The target was an Imm50 family immunity protein from an unclassified Pseudomonas, possibly one domain of it.

Target sequence: MKYWNDFEGSVFFNMVFSRLVEIDEVKLFSLSVDNNASVLTLAFNIKELPDRPPLKWKEFNSCRIGVSCSEVSDLSVKNIPTTSLLKVKIEPHGSRFRISVGAADSIIEFTAAYLRLHDPSVYVALDDIED

Starting minibinder sequence: GNEDYLKFDPDEPQTFPFHLDPELDIDNLSVTVTIYDEDGNELDTYEVEVDDETGELTVDVPPYEDEDKITVVVNIYQDGEIVLQLTLILRKNN

The structures and binding effects described here are plausible, but all were computed and none was measured.

## Variant 1: Asp21 to Asn

Changing Asp21 to Asn, in a binder loop, made predicted affinity fall. Asp21 had formed a hydrogen bond with target Ser84. With Asn the binder shifted its pose: the new residue lay against target Asn79 and Pro81, made a backbone hydrogen bond with Ile80, and hydrogen-bonded to Asp105 and Ser106.

The shift also left binder Glu23 close to target Asp105. Repulsion between these negative charges may have outweighed the new bonds, and binder Phe18 lost its contact with target Ile80 as well. The starting design was retained.

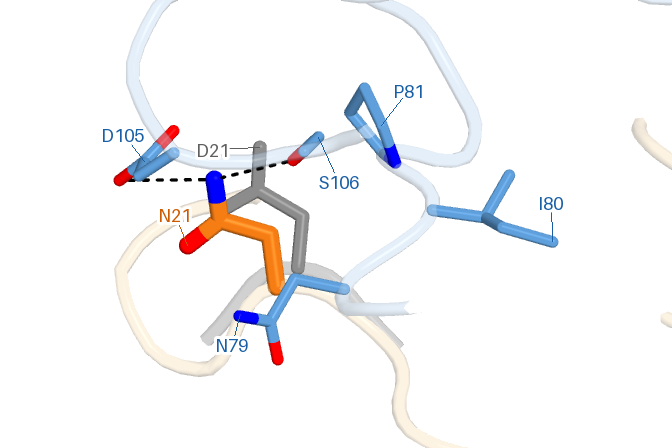
Asp21 to Asn near target Asn79, Ile80, Pro81, Asp105 and Ser106, with the old binder laid onto the new pose, the old side chain gray, the new one orange and target residues blue. Only one of the repeated predictions is pictured each time, with dashes for its possible hydrogen bonds; the discussion ignores those that don't recur across predictions.

## Variant 2: Asp21 to Asn and Glu23 to Asn

Combining Asp21 to Asn with Glu23 to Asn, in the same loop, gave a predicted gain over the starting design. Asn21 again bonded to target Ile80, Asp105 and Ser106. Glu23 had made no steady contact in the starting design, whereas Asn23 hydrogen-bonded to target Asp105. Nearby, binder Leu20 gained contact with target Ile80, and binder Leu24 with target Pro81 and Ser84.

Only position 23 distinguished this variant from the first. The likely explanation is that a neutral amide can donate a hydrogen bond to a carboxylate that Glu would repel. Asn23 was not tested without Asn21, and the pair was carried forward as the best design so far.

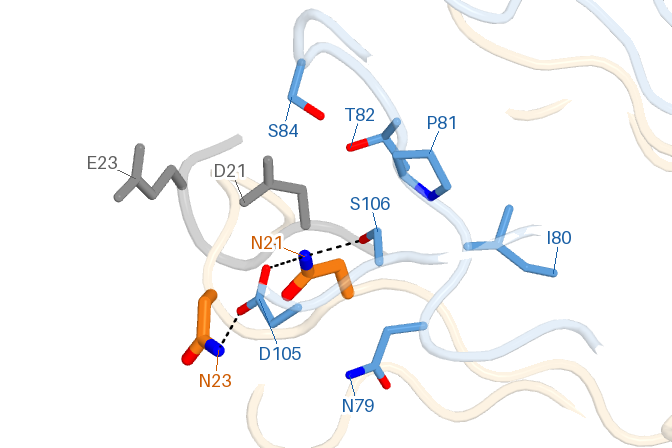
Asp21 to Asn and Glu23 to Asn, with target Asn79, Ile80, Pro81, Thr82, Ser84, Asp105 and Ser106.

## Variant 3: Phe8 to Ile

The edit of Phe8 to Ile, in a loop near the binder's N-terminus, came out behind in the prediction. Both side chains only grazed target Asn35, and binder Leu6 gained a contact with that residue. These contacts did not explain the loss, and Phe8 stayed.

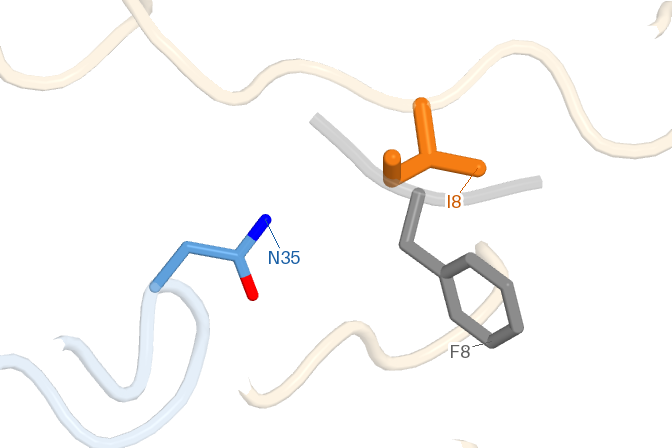
Phe8 to Ile beside target Asn35.

## Variant 4: Leu29 to Ser

Predicted affinity fell sharply when binder Leu29 was changed to Ser. This loop residue had only brushed target Thr82, yet without it the binder could not be placed reliably on the target. So light a contact hardly accounted for the effect. Leucine's hydrophobic bulk may have supported the binder's own structure in a way that a small polar side chain could not. The edit was dropped.

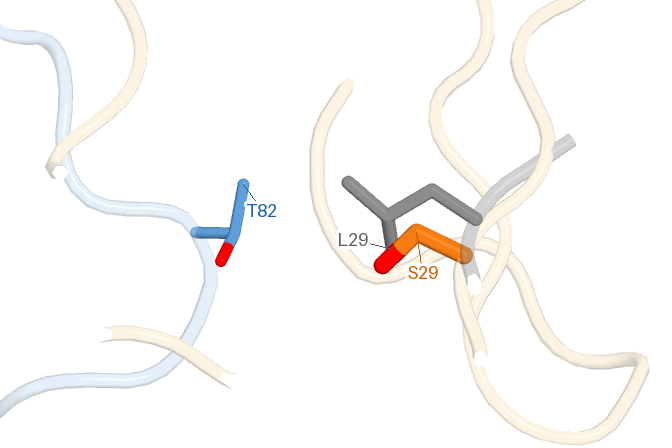
Leu29 to Ser near target Thr82.

## Variant 5: Leu84 to Val and Gln85 to Asp

Two edits in the binder's sixth strand, Leu84 to Val and Gln85 to Asp, together produced a large predicted loss. Leu84 had rested against target Leu28. Gln85 had touched target Ser30 and made backbone hydrogen bonds with Phe29 and Leu31, helping to pair a binder strand with a target strand.

The variant had no dependable binding arrangement. Val has less reach than Leu, and Asp is charged and generally a poor strand former, so either could have contributed. Neither was kept.

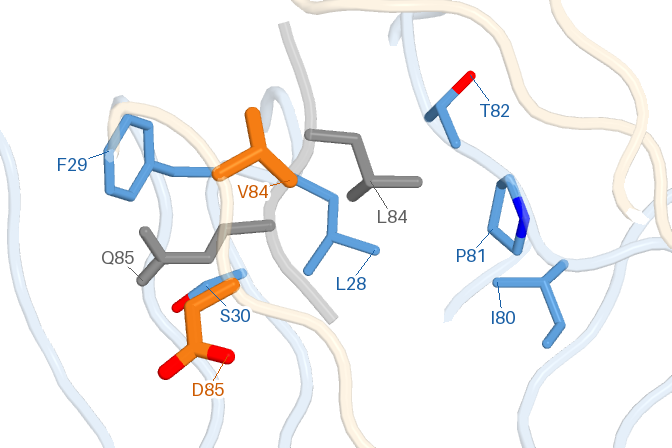
Leu84 to Val and Gln85 to Asp, with target Leu28, Phe29, Ser30, Ile80, Pro81 and Thr82.

## Variant 6: Leu84 to Tyr

With binder Leu84 changed to Tyr as the sole edit, the design ranked far lower. Where leucine had made a nonpolar contact with target Leu28, tyrosine left the whole complex uncertain. Its larger, rigid ring and polar hydroxyl may have fitted poorly into a space suited to an aliphatic side chain. Leu84 was retained.

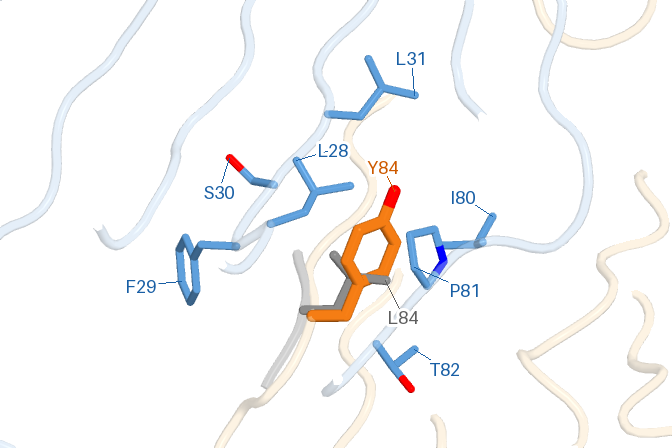
Leu84 to Tyr, with target Leu28, Phe29, Ser30, Leu31, Ile80, Pro81 and Thr82.

## Variant 7: Glu3 to Phe

Replacing Glu3 with Phe, in the binder's N-terminal loop, raised predicted affinity. The glutamate had made only marginal contact with target Leu75, while the phenyl ring settled against both Val33 and Leu75. These hydrophobic residues offer a charged side chain little, and covering them with an aromatic ring probably buried more nonpolar surface. Phe3 joined Asn21 and Asn23 in the best design so far.

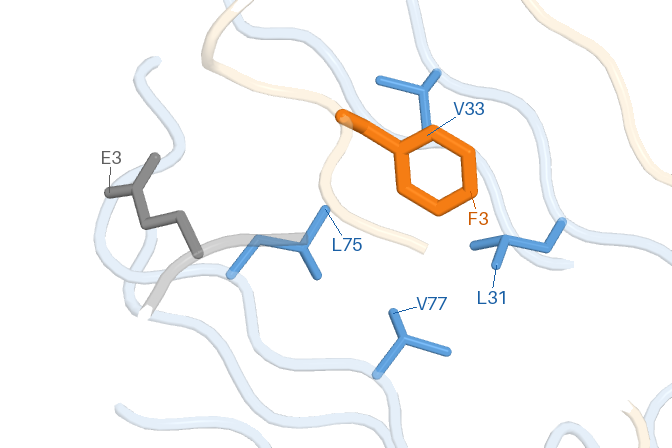
Glu3 to Phe, with target Leu31, Val33, Leu75 and Val77 and the old binder laid onto the new pose.

## Variant 8: Ile89 to Val

Changing Ile89 to Val, in the binder's sixth strand, left predicted affinity about the same. Both residues made backbone hydrogen bonds with target Val33 and Asn35 and lay against Asp34. Val is also branched at the beta carbon and well suited to strands, so it plausibly preserved the pairing despite being one carbon smaller. The edit was not adopted.

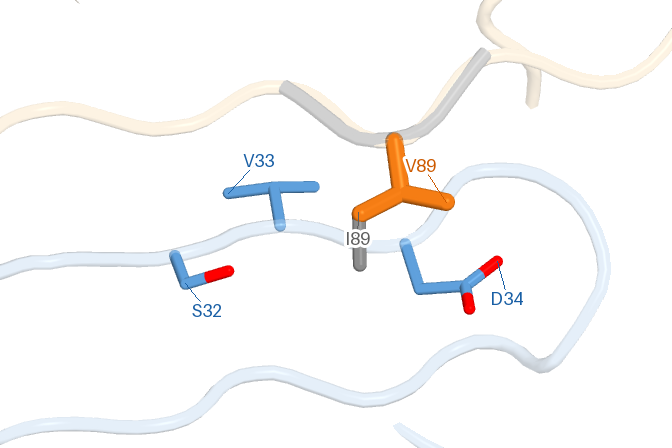
Ile89 to Val beside target Ser32, Val33 and Asp34.

## Variant 9: Asp25 to Lys and Leu84 to Ala

Asp25 to Lys in a binder loop, together with Leu84 to Ala in the sixth strand, was expected to reduce affinity greatly. Asp25 had been at the fringe of the interface near target Thr82, and Leu84 had contacted target Leu28. After the edits, no trustworthy placement emerged.

Losing most of the leucine side chain was a plausible cause, given the other variants at position 84, but the charge reversal at position 25 could not be cleared. Both edits were discarded.

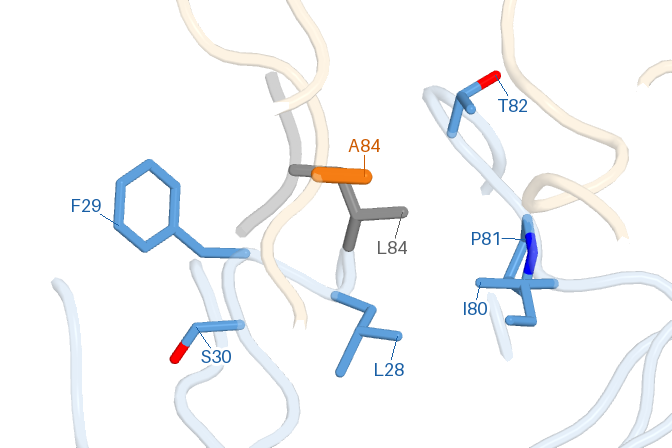
Leu84 to Ala, with the variant laid onto the earlier design's pose and target Leu28, Phe29, Ser30, Ile80, Pro81 and Thr82 drawn.

## Variant 10: Leu84 to Lys

A large predicted loss followed the single edit of binder Leu84 to Lys. The contact with target Leu28 gave way to a complex that could not be modelled with confidence. Lysine has a long hydrocarbon stem, but its charged tip is costly to bury beside nonpolar residues. Taken with the Tyr result and the paired Val and Ala edits, this suggested that the position needed both leucine's shape and its hydrophobicity. Leu84 remained.

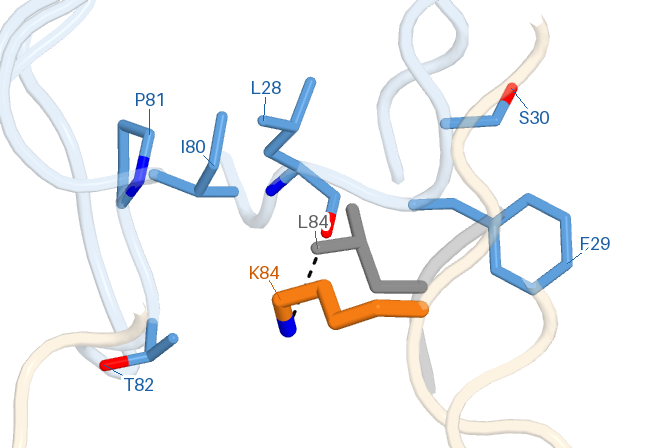
Leu84 to Lys, with target Leu28, Phe29, Ser30, Ile80, Pro81 and Thr82.

## Variant 11: Leu90 to Pro

The variant with Leu90 changed to Pro, just beyond the binder's sixth strand, came out ahead in the prediction. Leu90 had skimmed target Asn35, and Pro90 only skimmed Asn35 and Asn36. Meanwhile, binder Leu88 gained a contact with target Val33, and binder Arg91 lost one with target Asn36.

Proline restricts the backbone and may have steadied the end of the paired strand, since its own contacts explained little. Pro90 became part of the best design so far.

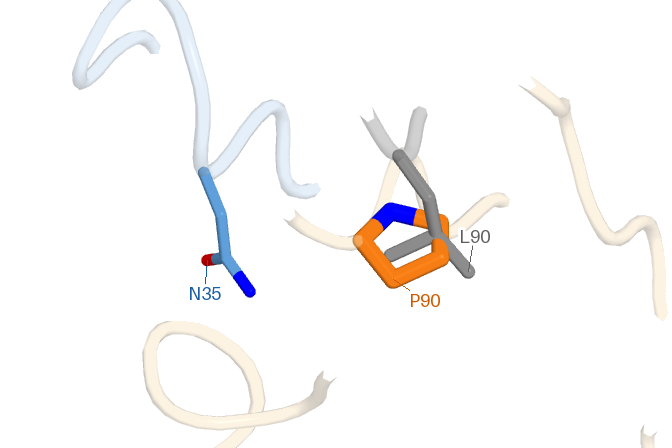
Leu90 to Pro near target Asn35.

## Variant 12: His19 to Tyr

In the binder's first strand, His19 to Tyr made no clear difference to predicted affinity. His19 had made a backbone hydrogen bond with target Ile80, and Tyr19 kept it while adding one with Asn79. At the N-terminus, binder Gly1 gained a hydrogen bond to target Ser38 and binder Phe3 reached target Val72. Position 19 seemed to act mainly through its backbone, which either aromatic residue could supply. His19 was kept.

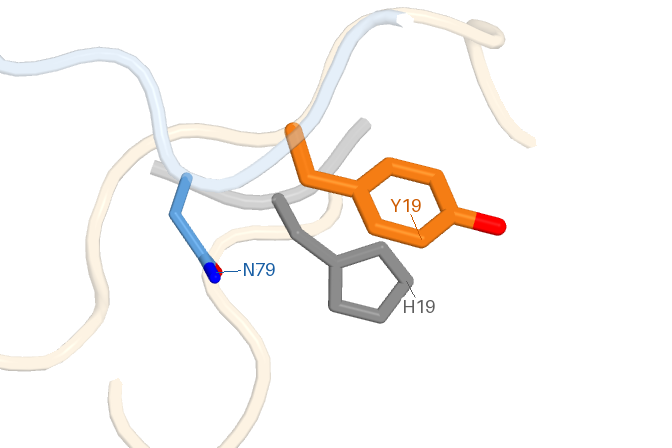
His19 to Tyr beside target Asn79.

## Variant 13: His19 to Tyr and Leu86 to Met

When His19 to Tyr was paired with Leu86 to Met, in the binder's sixth strand, the design ranked lower. Tyr19 preserved the backbone bond with target Ile80. Leu86 had contacted both Leu31 and Ile80 of the target, but Met86 held only Ile80. Binder Asn21 and Leu24 also lost contact with target Asn79 and Pro81, respectively, although new contacts formed at target Thr82.

Because Tyr19 alone had been neutral, Met86 was the likelier cause. Branched leucine may have bridged the two hydrophobic residues better than a slender, flexible methionine. Neither edit was carried forward.

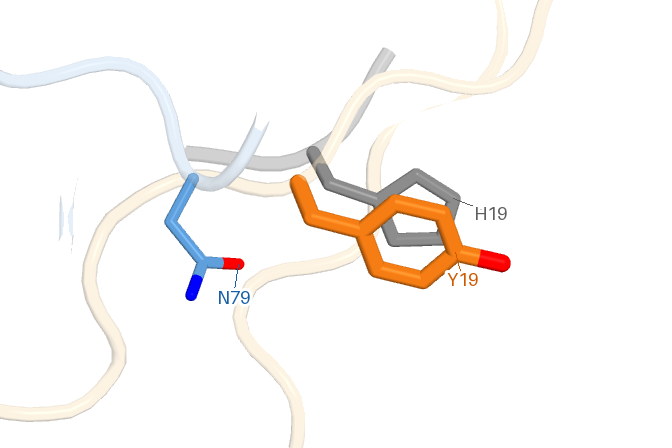
His19 to Tyr near target Asn79.

## Variant 14: Asn23 to Val

Predicted affinity fell when the binder's loop residue Asn23 became Val. The hydrogen bond to target Asp105 dwindled to a faint touch, as valine has no side-chain donor. Binder Asn21 also lost its bond to target Asp105 and its contact with Asn79. Removing the negative charge at position 23 was therefore apparently only part of what Asn offered, with hydrogen bonding likely to matter too. Asn23 stayed.

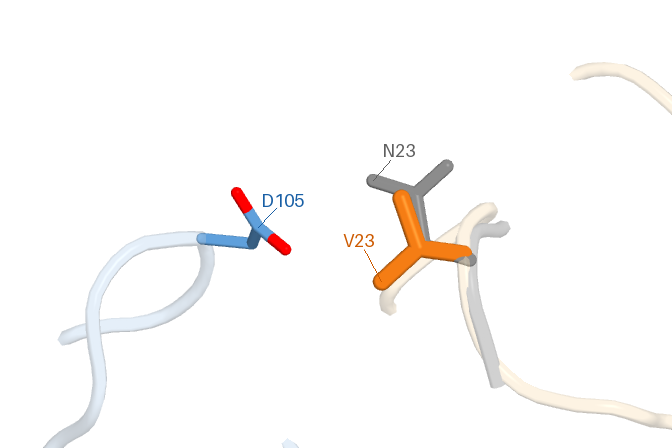
Asn23 to Val beside target Asp105.

## Variant 15: Gln78 to Arg

Gln78 to Arg, in the binder's fifth strand, ranked about level with the best design so far. Gln78 had lightly touched target Thr83, and Arg78 reached Thr82 as well, just as lightly. Small contact changes elsewhere brought no net predicted benefit. The added positive charge found no acidic partner, which may explain why it mattered little. The edit was not kept.

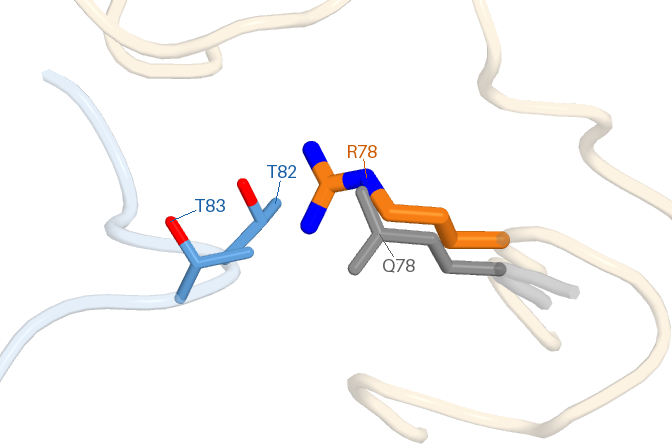
Gln78 to Arg near target Thr82 and Thr83.

## Variant 16: Ile89 to Lys

Changing binder Ile89 to Lys gave neither a clear predicted gain nor a loss. Like Ile and Val, Lys made backbone hydrogen bonds with target Val33 and Asn35 and rested against Asp34. No salt bridge with that aspartate appeared, despite the opposite charges. Tolerance of all three residues suggested that backbone pairing counted for more here than side-chain identity. Ile89 was retained.

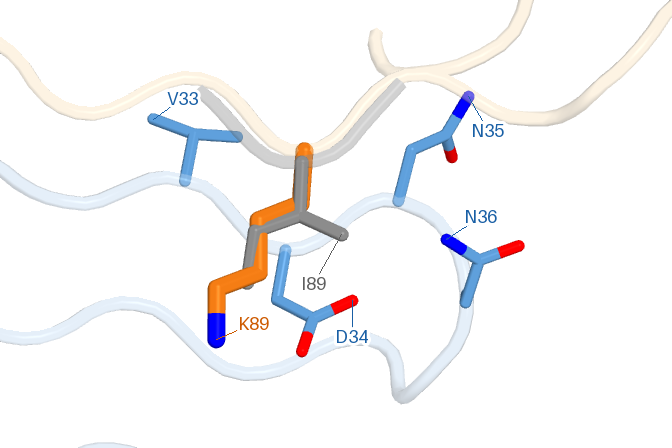
Ile89 to Lys, with target Val33, Asp34, Asn35 and Asn36.

## The final design

The best design overall was variant 11, carrying Glu3 to Phe, Asp21 to Asn, Glu23 to Asn and Leu90 to Pro. It ranked far higher than the starting design in predicted affinity, and its interface was modelled with confidence.

Final sequence: GNFDYLKFDPDEPQTFPFHLNPNLDIDNLSVTVTIYDEDGNELDTYEVEVDDETGELTVDVPPYEDEDKITVVVNIYQDGEIVLQLTLIPRKNN

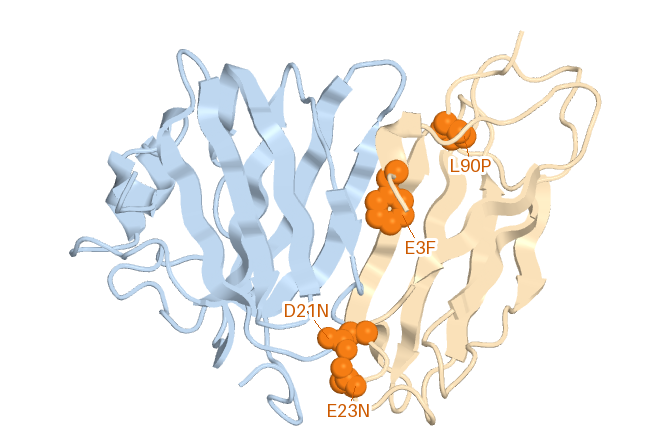
The whole final complex, with the target pale blue, the binder pale orange and the side chains that differ from the start as orange spheres.

## What this target wants from a binder

The predictions favored an interface built on backbone pairing. Binder Gln85, Thr87 and Ile89 ran alongside target Phe29, Leu31, Val33 and Asn35, while binder His19 and Asn21 bonded to the backbone of target Ile80. Positions 19 and 89 tolerated the side chains tried, and Pro was favored at position 90, just past the strand.

Hydrophobic side chains were preferred over the target's nonpolar surface. Binder Leu84 met target Leu28, and binder Leu86 spanned target Leu31 and Ile80, supported by binder Phe18 and Leu20 at Ile80 and binder Leu88 at target Val33. Binder Phe3 finished against target Leu31, Val33 and Val77. Beside target Asp105 and Ser106, the predictions favored neutral hydrogen-bond donors, supplied by binder Asn21 and Asn23 together.

The changes to avoid, by these predictions, were replacing binder Leu84 or making Leu29 small and polar, and less severely Ile at position 8 and probably Met at position 86. With Asn21 in place, position 23 was best kept free of both a negative charge and a nonpolar side chain unable to bond to target Asp105.